# Designing a nanobody against ribonuclease P protein

The target is the ribonuclease P protein component from Negativicutes.

Target sequence: MVKRFTLPKCGRLCQTKSFQAVYRSGKSYTNKLLVLYVLPNRSGKRRIGFAAGKRLGPAVVRNRLKRLLREAYRLHQGEILNGVDLVLVARQPLVKAGQAQTTKAFLEICSKAKLMAEKL

Starting nanobody, numbered sequentially: QVQLQESGGGLVQAGGSLTLSCAVSGLTSIIEGTGWFRQAPGKEREFVAAIYRRDGYTYYTDSVKGRFTISRDNAKNTVFLQMNSLKPEDTAVYYCAAREIDDDIGLKFPQLYEYWGQGTQVTVSS

Modelled complex:
């Protein structure tokens, strides 16, 4: 089913250098399921990368985790402030989580990072 | 509260070996990853190696692969860096660092480690 809220390709961090800048200088926020790295940018746009480390399992597991993260963001991206580069990282407990738990954790960590927009 | 204390630095001839130790004390149960960084004069602190507590997974920067081995003694909460085939370019202050986060995505970036030792000098003469 095609939903009103889609994730354009331009809204993703597409290069290793962009990921490195976020890790090098960004602030981290953590909850049980996720880590969120946040780096303010000067473009006024929002870009996000999704990551699941090698320790979490084989490629099929890591791809499923990245899919959970992408979907949580895609459905709620309109609720998040612009002007930031983000990297959203799965933690070990996410391996056993479903979409509902992932989405809840995503919104919680964004609130913790003060990224929730009031308007639009 | 977590404290890290390095030991084992010193002067060694090129081609020689040295073992660094990092004793981790305090609330050690919250530490998921421990690693080594090094800083040569005039350069930024760079990643050397890391080991994760629960699964023993290890990571190395390319320039030390095959020469350095990171390991840990779980009973003593001690992490070791065995350095073999040392070269003058390995000369640096070596820092032990520890992190609470169990991801391996940002492991090479010093700002993502919450706890740091004081550093130990390693000097490799030609």
């Amino acid at each position: 089913m095609v939903k009103r809220f889609t994730l354009p390709k331009c809204g993703r961090l597409c290069q290793t250098k962009s990921f490195q800048a976020v890790y090098r200088s960004g602030k981290s926020y953590t909850n049980k399921l996720l880590v969120l790295y946040v780096l303010p940018n000067r473009s006024g746009k929002r870009r996000i990368g999704f990551a699941a480390g090698k320790r979490l399992g084989p490629a099929v597991v890591r791809n499923r985790l990245k899919r959970l993260l992408r979907e949580a963001y895609r459905l709620h991206q309109g609720e998040i402030l612009n002007g930031v580069d983000l990297v959203l990282v799965a933690r070990q407990p996410l391996v056993k989580a479903g979409q509902a738990q992932t989405t809840k954790a995503f919104l919680e960590i964004c609130s913790k990072a003060k990224l929730m927009a009031e308007k639009l | 509260q977590v404290q890290l204390q390095e030991s084992g630095g010193g002067l060694v001839q090129a081609g020689g070996s040295l073992t660094l130790s990092c004793a981790v004390s305090g609330l050690t149960s919250i530490i998921e990853g421990t690693g080594w960084f090094r800083q040569a004069p005039g350069k930024e602190r760079e990643f050397v190696a890391a080991i994760y507590r629960r699964d023993g997974y290890t990571y190395y920067t390319d320039s030390v692969k095959g020469r350095f081995t990171i390991s840990r003694d779980n009973a003593k909460n001690t992490v070791f860096l065995q350095m073999n085939s040392l070269k003058p370019e390995d000369t640096a202050v070596y820092y032990c660092a520890a992190r609470e986060i169990d991801d391996d995505i940002g492991l090479k970036f010093p700002q993502l480690y919450e706890y740091w030792g004081q550093g130990t000098q390693v000097t490799v003469s030609s």

All structures and binding outcomes here are predictions, with no affinity measurements behind them.

## Around the target's R55

Trial 1. What does D55N/D104E do? The binder's D55, in CDR2, forms a salt bridge with target R55. Its D104, in CDR3, lies against target G53 and R55 and hydrogen-bonds to the K54 backbone.

Result: Predicted affinity is far lower, and the complex cannot be modelled reliably. Losing the charge that pairs with the arginine may contribute, as may lengthening the other acid.

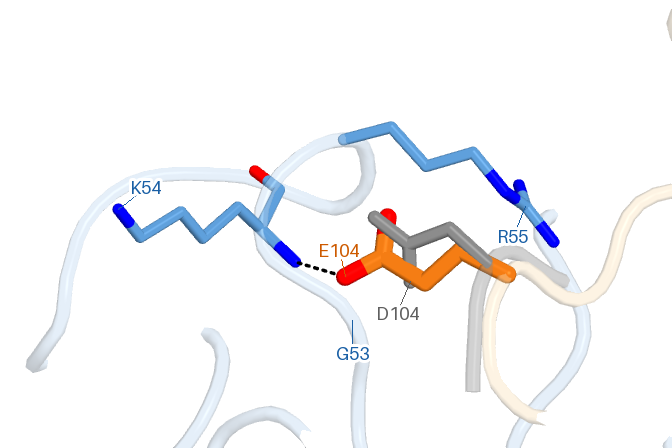
D104E beside target G53, K54 and R55, with the old side chain gray, the new one orange and target residues blue. Dashes in these pictures mark polar contacts in a single prediction; the text counts only contacts that most of the models share.

Trial 2. How does Y57N/D104Y fare? Binder Y57, in CDR2, rests against target R55, while D104 meets the G53–R55 stretch.

Result: It scores far below the starting design, with no dependable binding geometry. An aromatic face and a negative charge, both natural partners for arginine, disappear together, so either loss could matter.

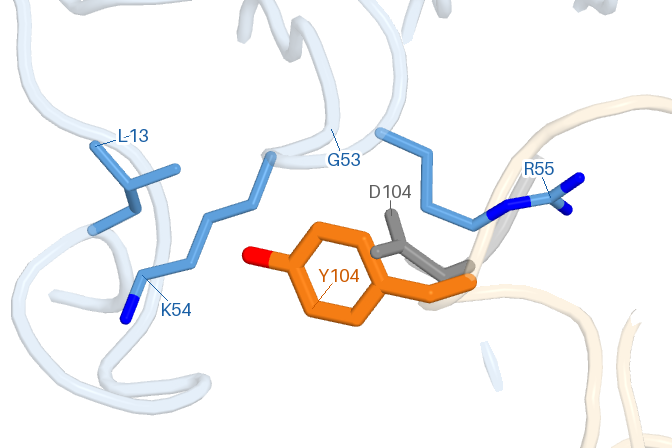
D104Y with target L13, G53, K54 and R55.

Trial 3. What about Y57K/D102G? Besides Y57, this replaces CDR3's D102, which has a backbone hydrogen bond with target R55 and a salt bridge with target R91.

Result: The pair is expected to reduce affinity sharply, and its placement is uncertain. Adding a positive charge and removing a negative one probably suits these arginines poorly.

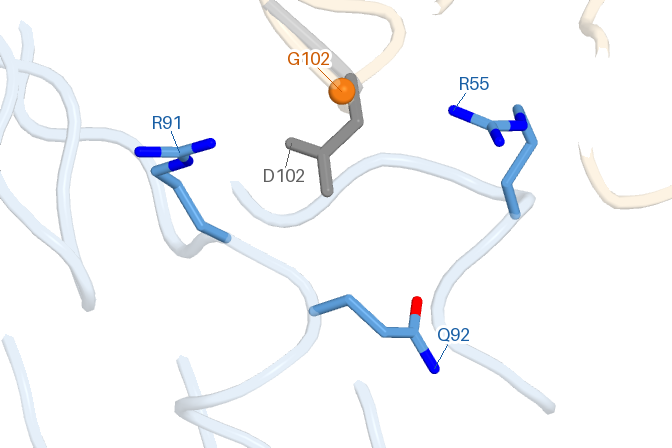
D102G, laid onto the earlier design's pose, with target R55, R91 and Q92.

Trial 4. What follows from Y52F/G106A? Binder Y52, in CDR2, leans on target R55, and G106, in CDR3, only grazes target Y23.

Result: The predicted effect is positive, making this the best design so far. F52 keeps the arginine contact, and A106 now sits against Y23. Its methyl group may fill a small gap, though this trial cannot separate the changes.

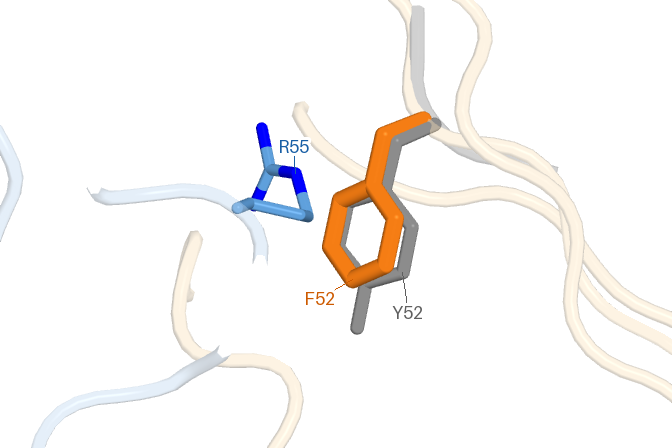
Y52F next to target R55.

Trial 5. Does it matter if F52Y restores the hydroxyl on the binder ring touching target R55?

Result: Predicted affinity is essentially unchanged, so F52 stays. The tyrosine makes the same contact, and binder R99 gains a hydrogen bond to target Y37. Since either ring serves, G106A probably supplied the previous gain.

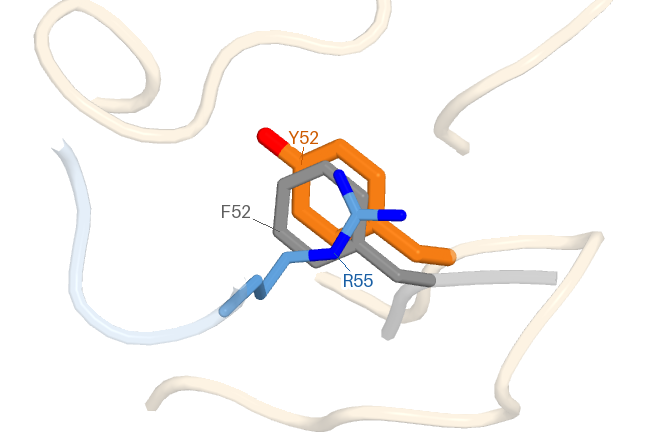
F52Y next to target R55.

## CDR3 across the target's helix and strands

Trial 6. What happens with K108T, at a binder lysine that just brushes Q20 in a target helix?

Result: The variant scores below the best design so far. The threonine finds no lasting partner on the target, but so faint a lost contact hardly explains the drop.

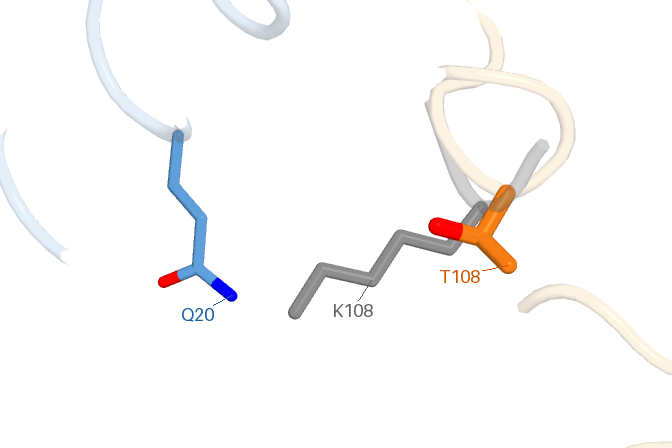
K108T near target Q20.

Trial 7. How does Y57D/D104W compare? Binder Y57 lies on target R55, while D104 touches target G53 and R55 and hydrogen-bonds to the K54 and R55 backbone.

Result: The predicted effect is strongly negative, and no trustworthy arrangement emerges. An acid at 57 may be no substitute for the ring, or tryptophan may crowd the target backbone.

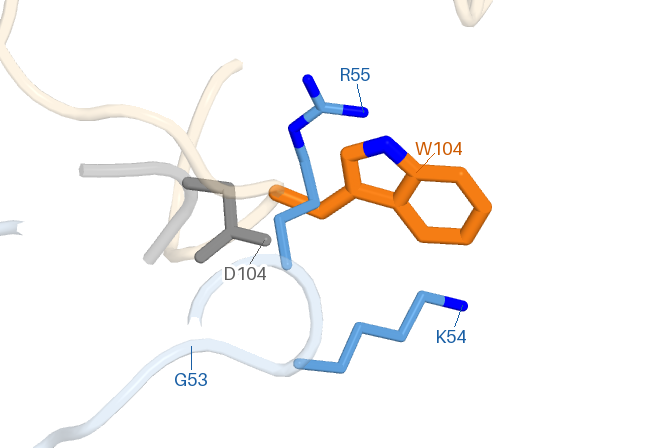
D104W with target G53, K54 and R55.

Trial 8. What comes of I105F/L112Y? In CDR3, I105 contacts target Y23, A51 and V89, and L112 contacts target Y37.

Result: These changes are expected to enhance affinity, and both are kept. F105 retains the old partners and adds target A52 and G53. Y112 spreads across target Y23, G26, K27, S28 and Y37, hydrogen-bonding to the backbone of Y23 and G26. Binder A106 also reaches Y37, while binder Y59 leaves R55 and D104 lets go of G53 and K54. The broader aromatic coverage seems to outweigh those losses, though neither ring can be credited alone.

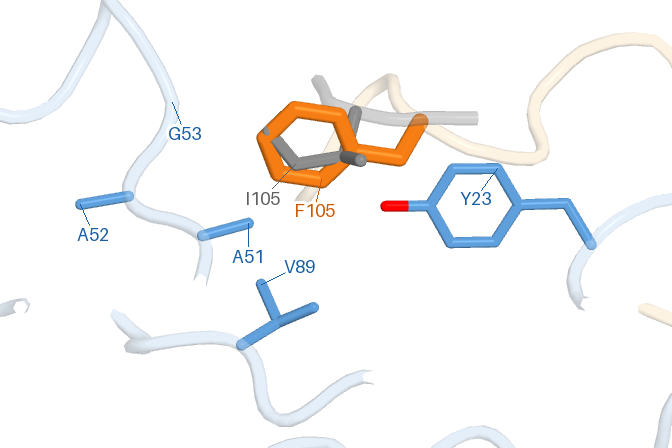
I105F among target Y23, A51, A52, G53 and V89.

Trial 9. What is the effect of F109Y, on a CDR3 ring lying against target Y23 and R24?

Result: Predicted affinity is higher, and the change carries forward. The ring keeps the same partners. Elsewhere, binder E100 gains a backbone hydrogen bond with target R91, I101 reaches target T30, and Q111 bonds to the target's G26 backbone. The hydroxyl has no steady target partner, so it may help indirectly by settling the loop.

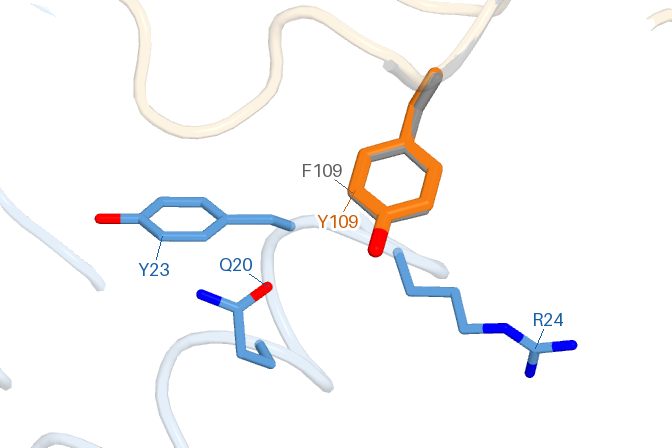
F109Y with target Q20, Y23 and R24.

## CDR3 and the target's backbone

Trial 10. Where does D104E/Y112L lead? Binder D104 now only skims target R55. Y112 covers target Y23, G26–S28 and Y37, with hydrogen bonds to the V22, Y23 and G26 backbone.

Result: This scores far below the best design so far. E104 reaches target G53 and R55 and bonds to the K54 and R55 backbone, but L112 keeps only nonpolar contact with Y23 and Y37. Binder Q111 gains contact with target R24, while E100 loses its R91 bond. Giving up the tyrosine's hydrogen bonds is a plausible cost.

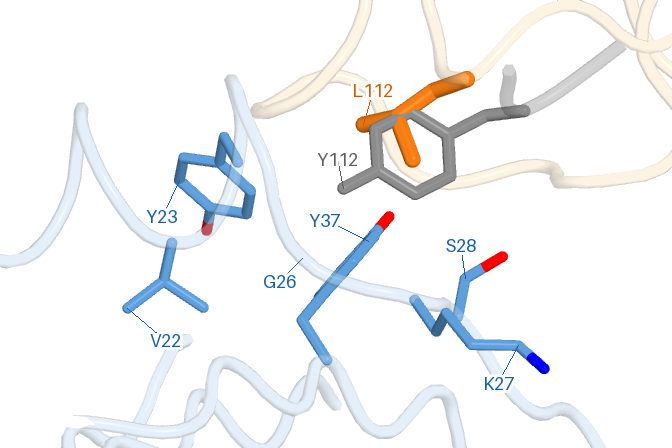
Y112L with target V22, Y23, G26, K27, S28 and Y37.

Trial 11. What does R54S/Q111N bring? Binder R54, in CDR2, has no stable target contact, whereas Q111 hydrogen-bonds to the backbone of target Y23, R24 and G26.

Result: Predicted affinity is much lower. Binder S54 gains a hydrogen bond and E32 a salt bridge, both with target R55, yet N111 hardly reaches its former partners. Binder E100, D103 and Y112 also lose contact with target R91, V89 and G26, respectively. Asparagine, one methylene shorter, may be unable to anchor the loop.

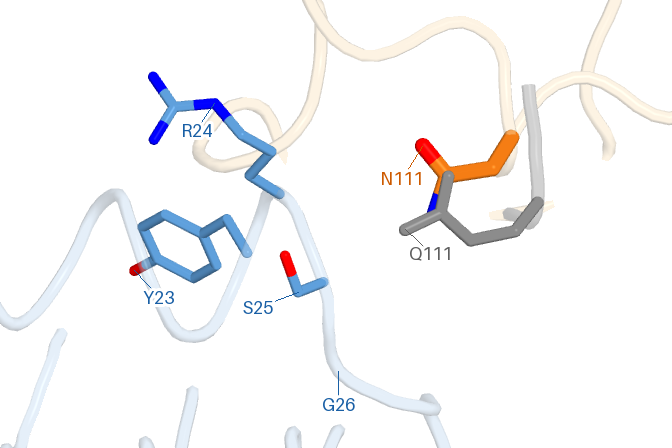
Q111N beside target Y23, R24, S25 and G26.

Trial 12. And D104E/Q111N, which alters both the light touch on target R55 and the glutamine's bonds to the target backbone?

Result: The predicted effect is negative. E104 meets target G53 and bonds to the K54 backbone, but N111 again falls short. Binder E100, I101 and Y112 lose their links to target R91, T30 and V22, respectively. The repeated pattern suggests that length matters at 111, although Q111N is never tested alone.

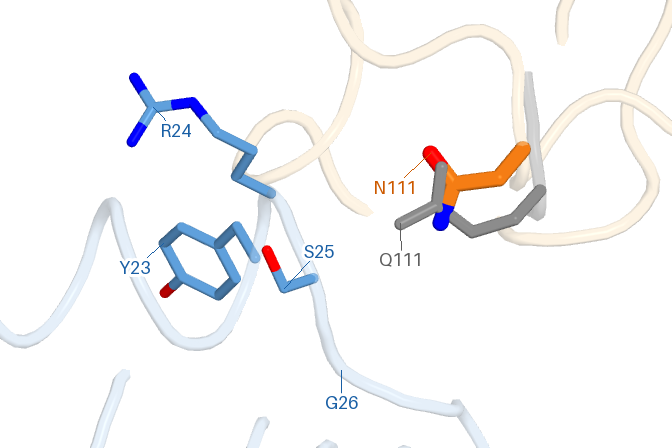
Q111N beside target Y23, R24, S25 and G26.

## CDR2 and CDR3 together

Trial 13. How does F52V/Y112L perform? Binder F52 rests on target R55, and Y112 spans target Y37 and the backbone from V22 to S28.

Result: It is expected to reduce affinity greatly, and the model cannot place the binder with confidence. Replacing both rings with smaller aliphatic groups may loosen two separate parts of the interface.

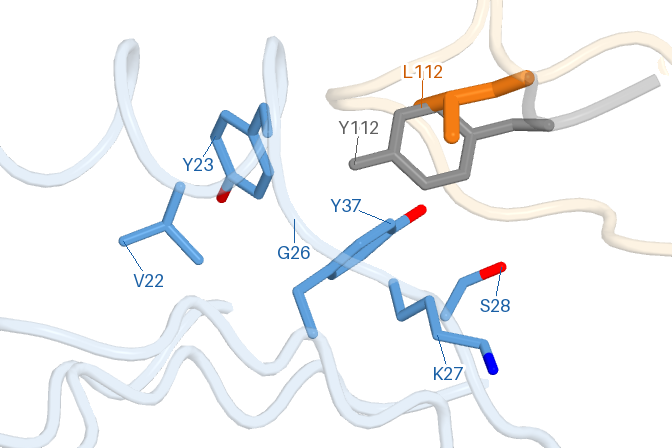
Y112L with target V22, Y23, G26, K27, S28 and Y37.

Trial 14. What about R54Y/I101L? Binder R54 has no regular target partner, and I101 sits on T30 and V35 in the target's strands.

Result: The pair scores far below the best design so far. Y54 remains unengaged and L101 keeps the same neighbours. Binder Y109 gains a hydrogen bond to target Q20, while E100, D103 and Q111 lose their links to target R91, V89 and G26, respectively. A shifted CDR3 is possible, but the contacts give no clear cause.

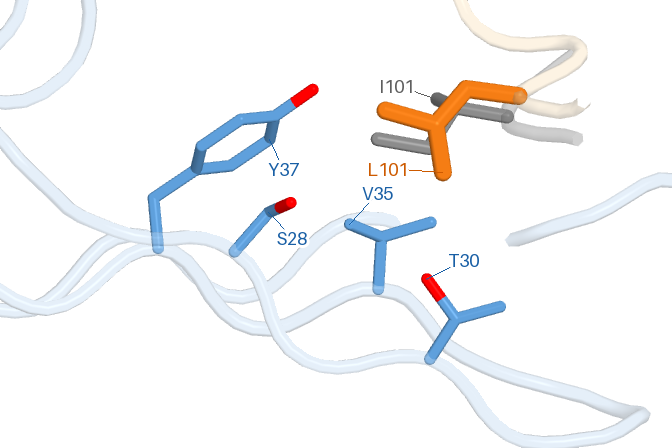
I101L with target S28, T30, V35 and Y37.

Trial 15. What does D55E/Y57V do to the binder's salt bridge and ring contact with target R55?

Result: Predicted affinity is lower. E55 still pairs with the arginine and V57 still touches it. The longer acid or smaller hydrophobic surface may simply fit less well.

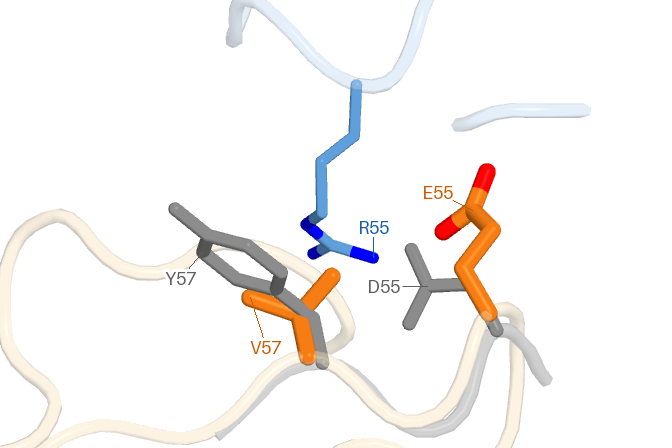
D55E/Y57V around target R55.

## What this target wants

The best design overall comes from trial 9 and carries Y52F/I105F/G106A/F109Y/L112Y. It scores far above the start, with a confidently modelled interface.

Final sequence: QVQLQESGGGLVQAGGSLTLSCAVSGLTSIIEGTGWFRQAPGKEREFVAAIFRRDGYTYYTDSVKGRFTISRDNAKNTVFLQMNSLKPEDTAVYYCAAREIDDDFALKYPQYYEYWGQGTQVTVSS

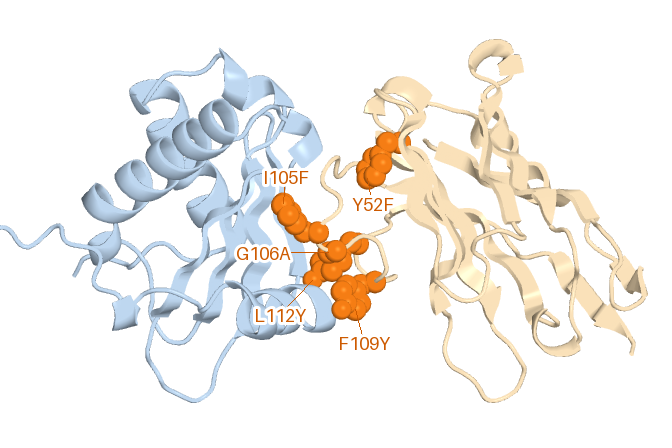
The final complex, with the target pale blue, the binder pale orange and side chains that differ from the start as orange spheres.

The predictions favor surrounding target R55 with an aromatic ring at binder position 52, either phenylalanine or tyrosine, together with D55 and Y57. In CDR3, they favor retaining D102 against target R91, D103 against Y37 and V89, and I101 on T30 and V35.

Around target Y23, the predicted preference is for close packing from binder F105, A106, Y109 and Y112, with Q111 and Y112 long and polar enough to hydrogen-bond to the target backbone.

The predictions argue against shortening binder Q111, returning Y112 to leucine, or stripping rings and acids from around the target's arginines. Binder R54, D104 and K108 also seem best left alone despite their scant contact, since every variant changing them scores lower. Most of these cautions come from paired changes, so individual contributions remain uncertain.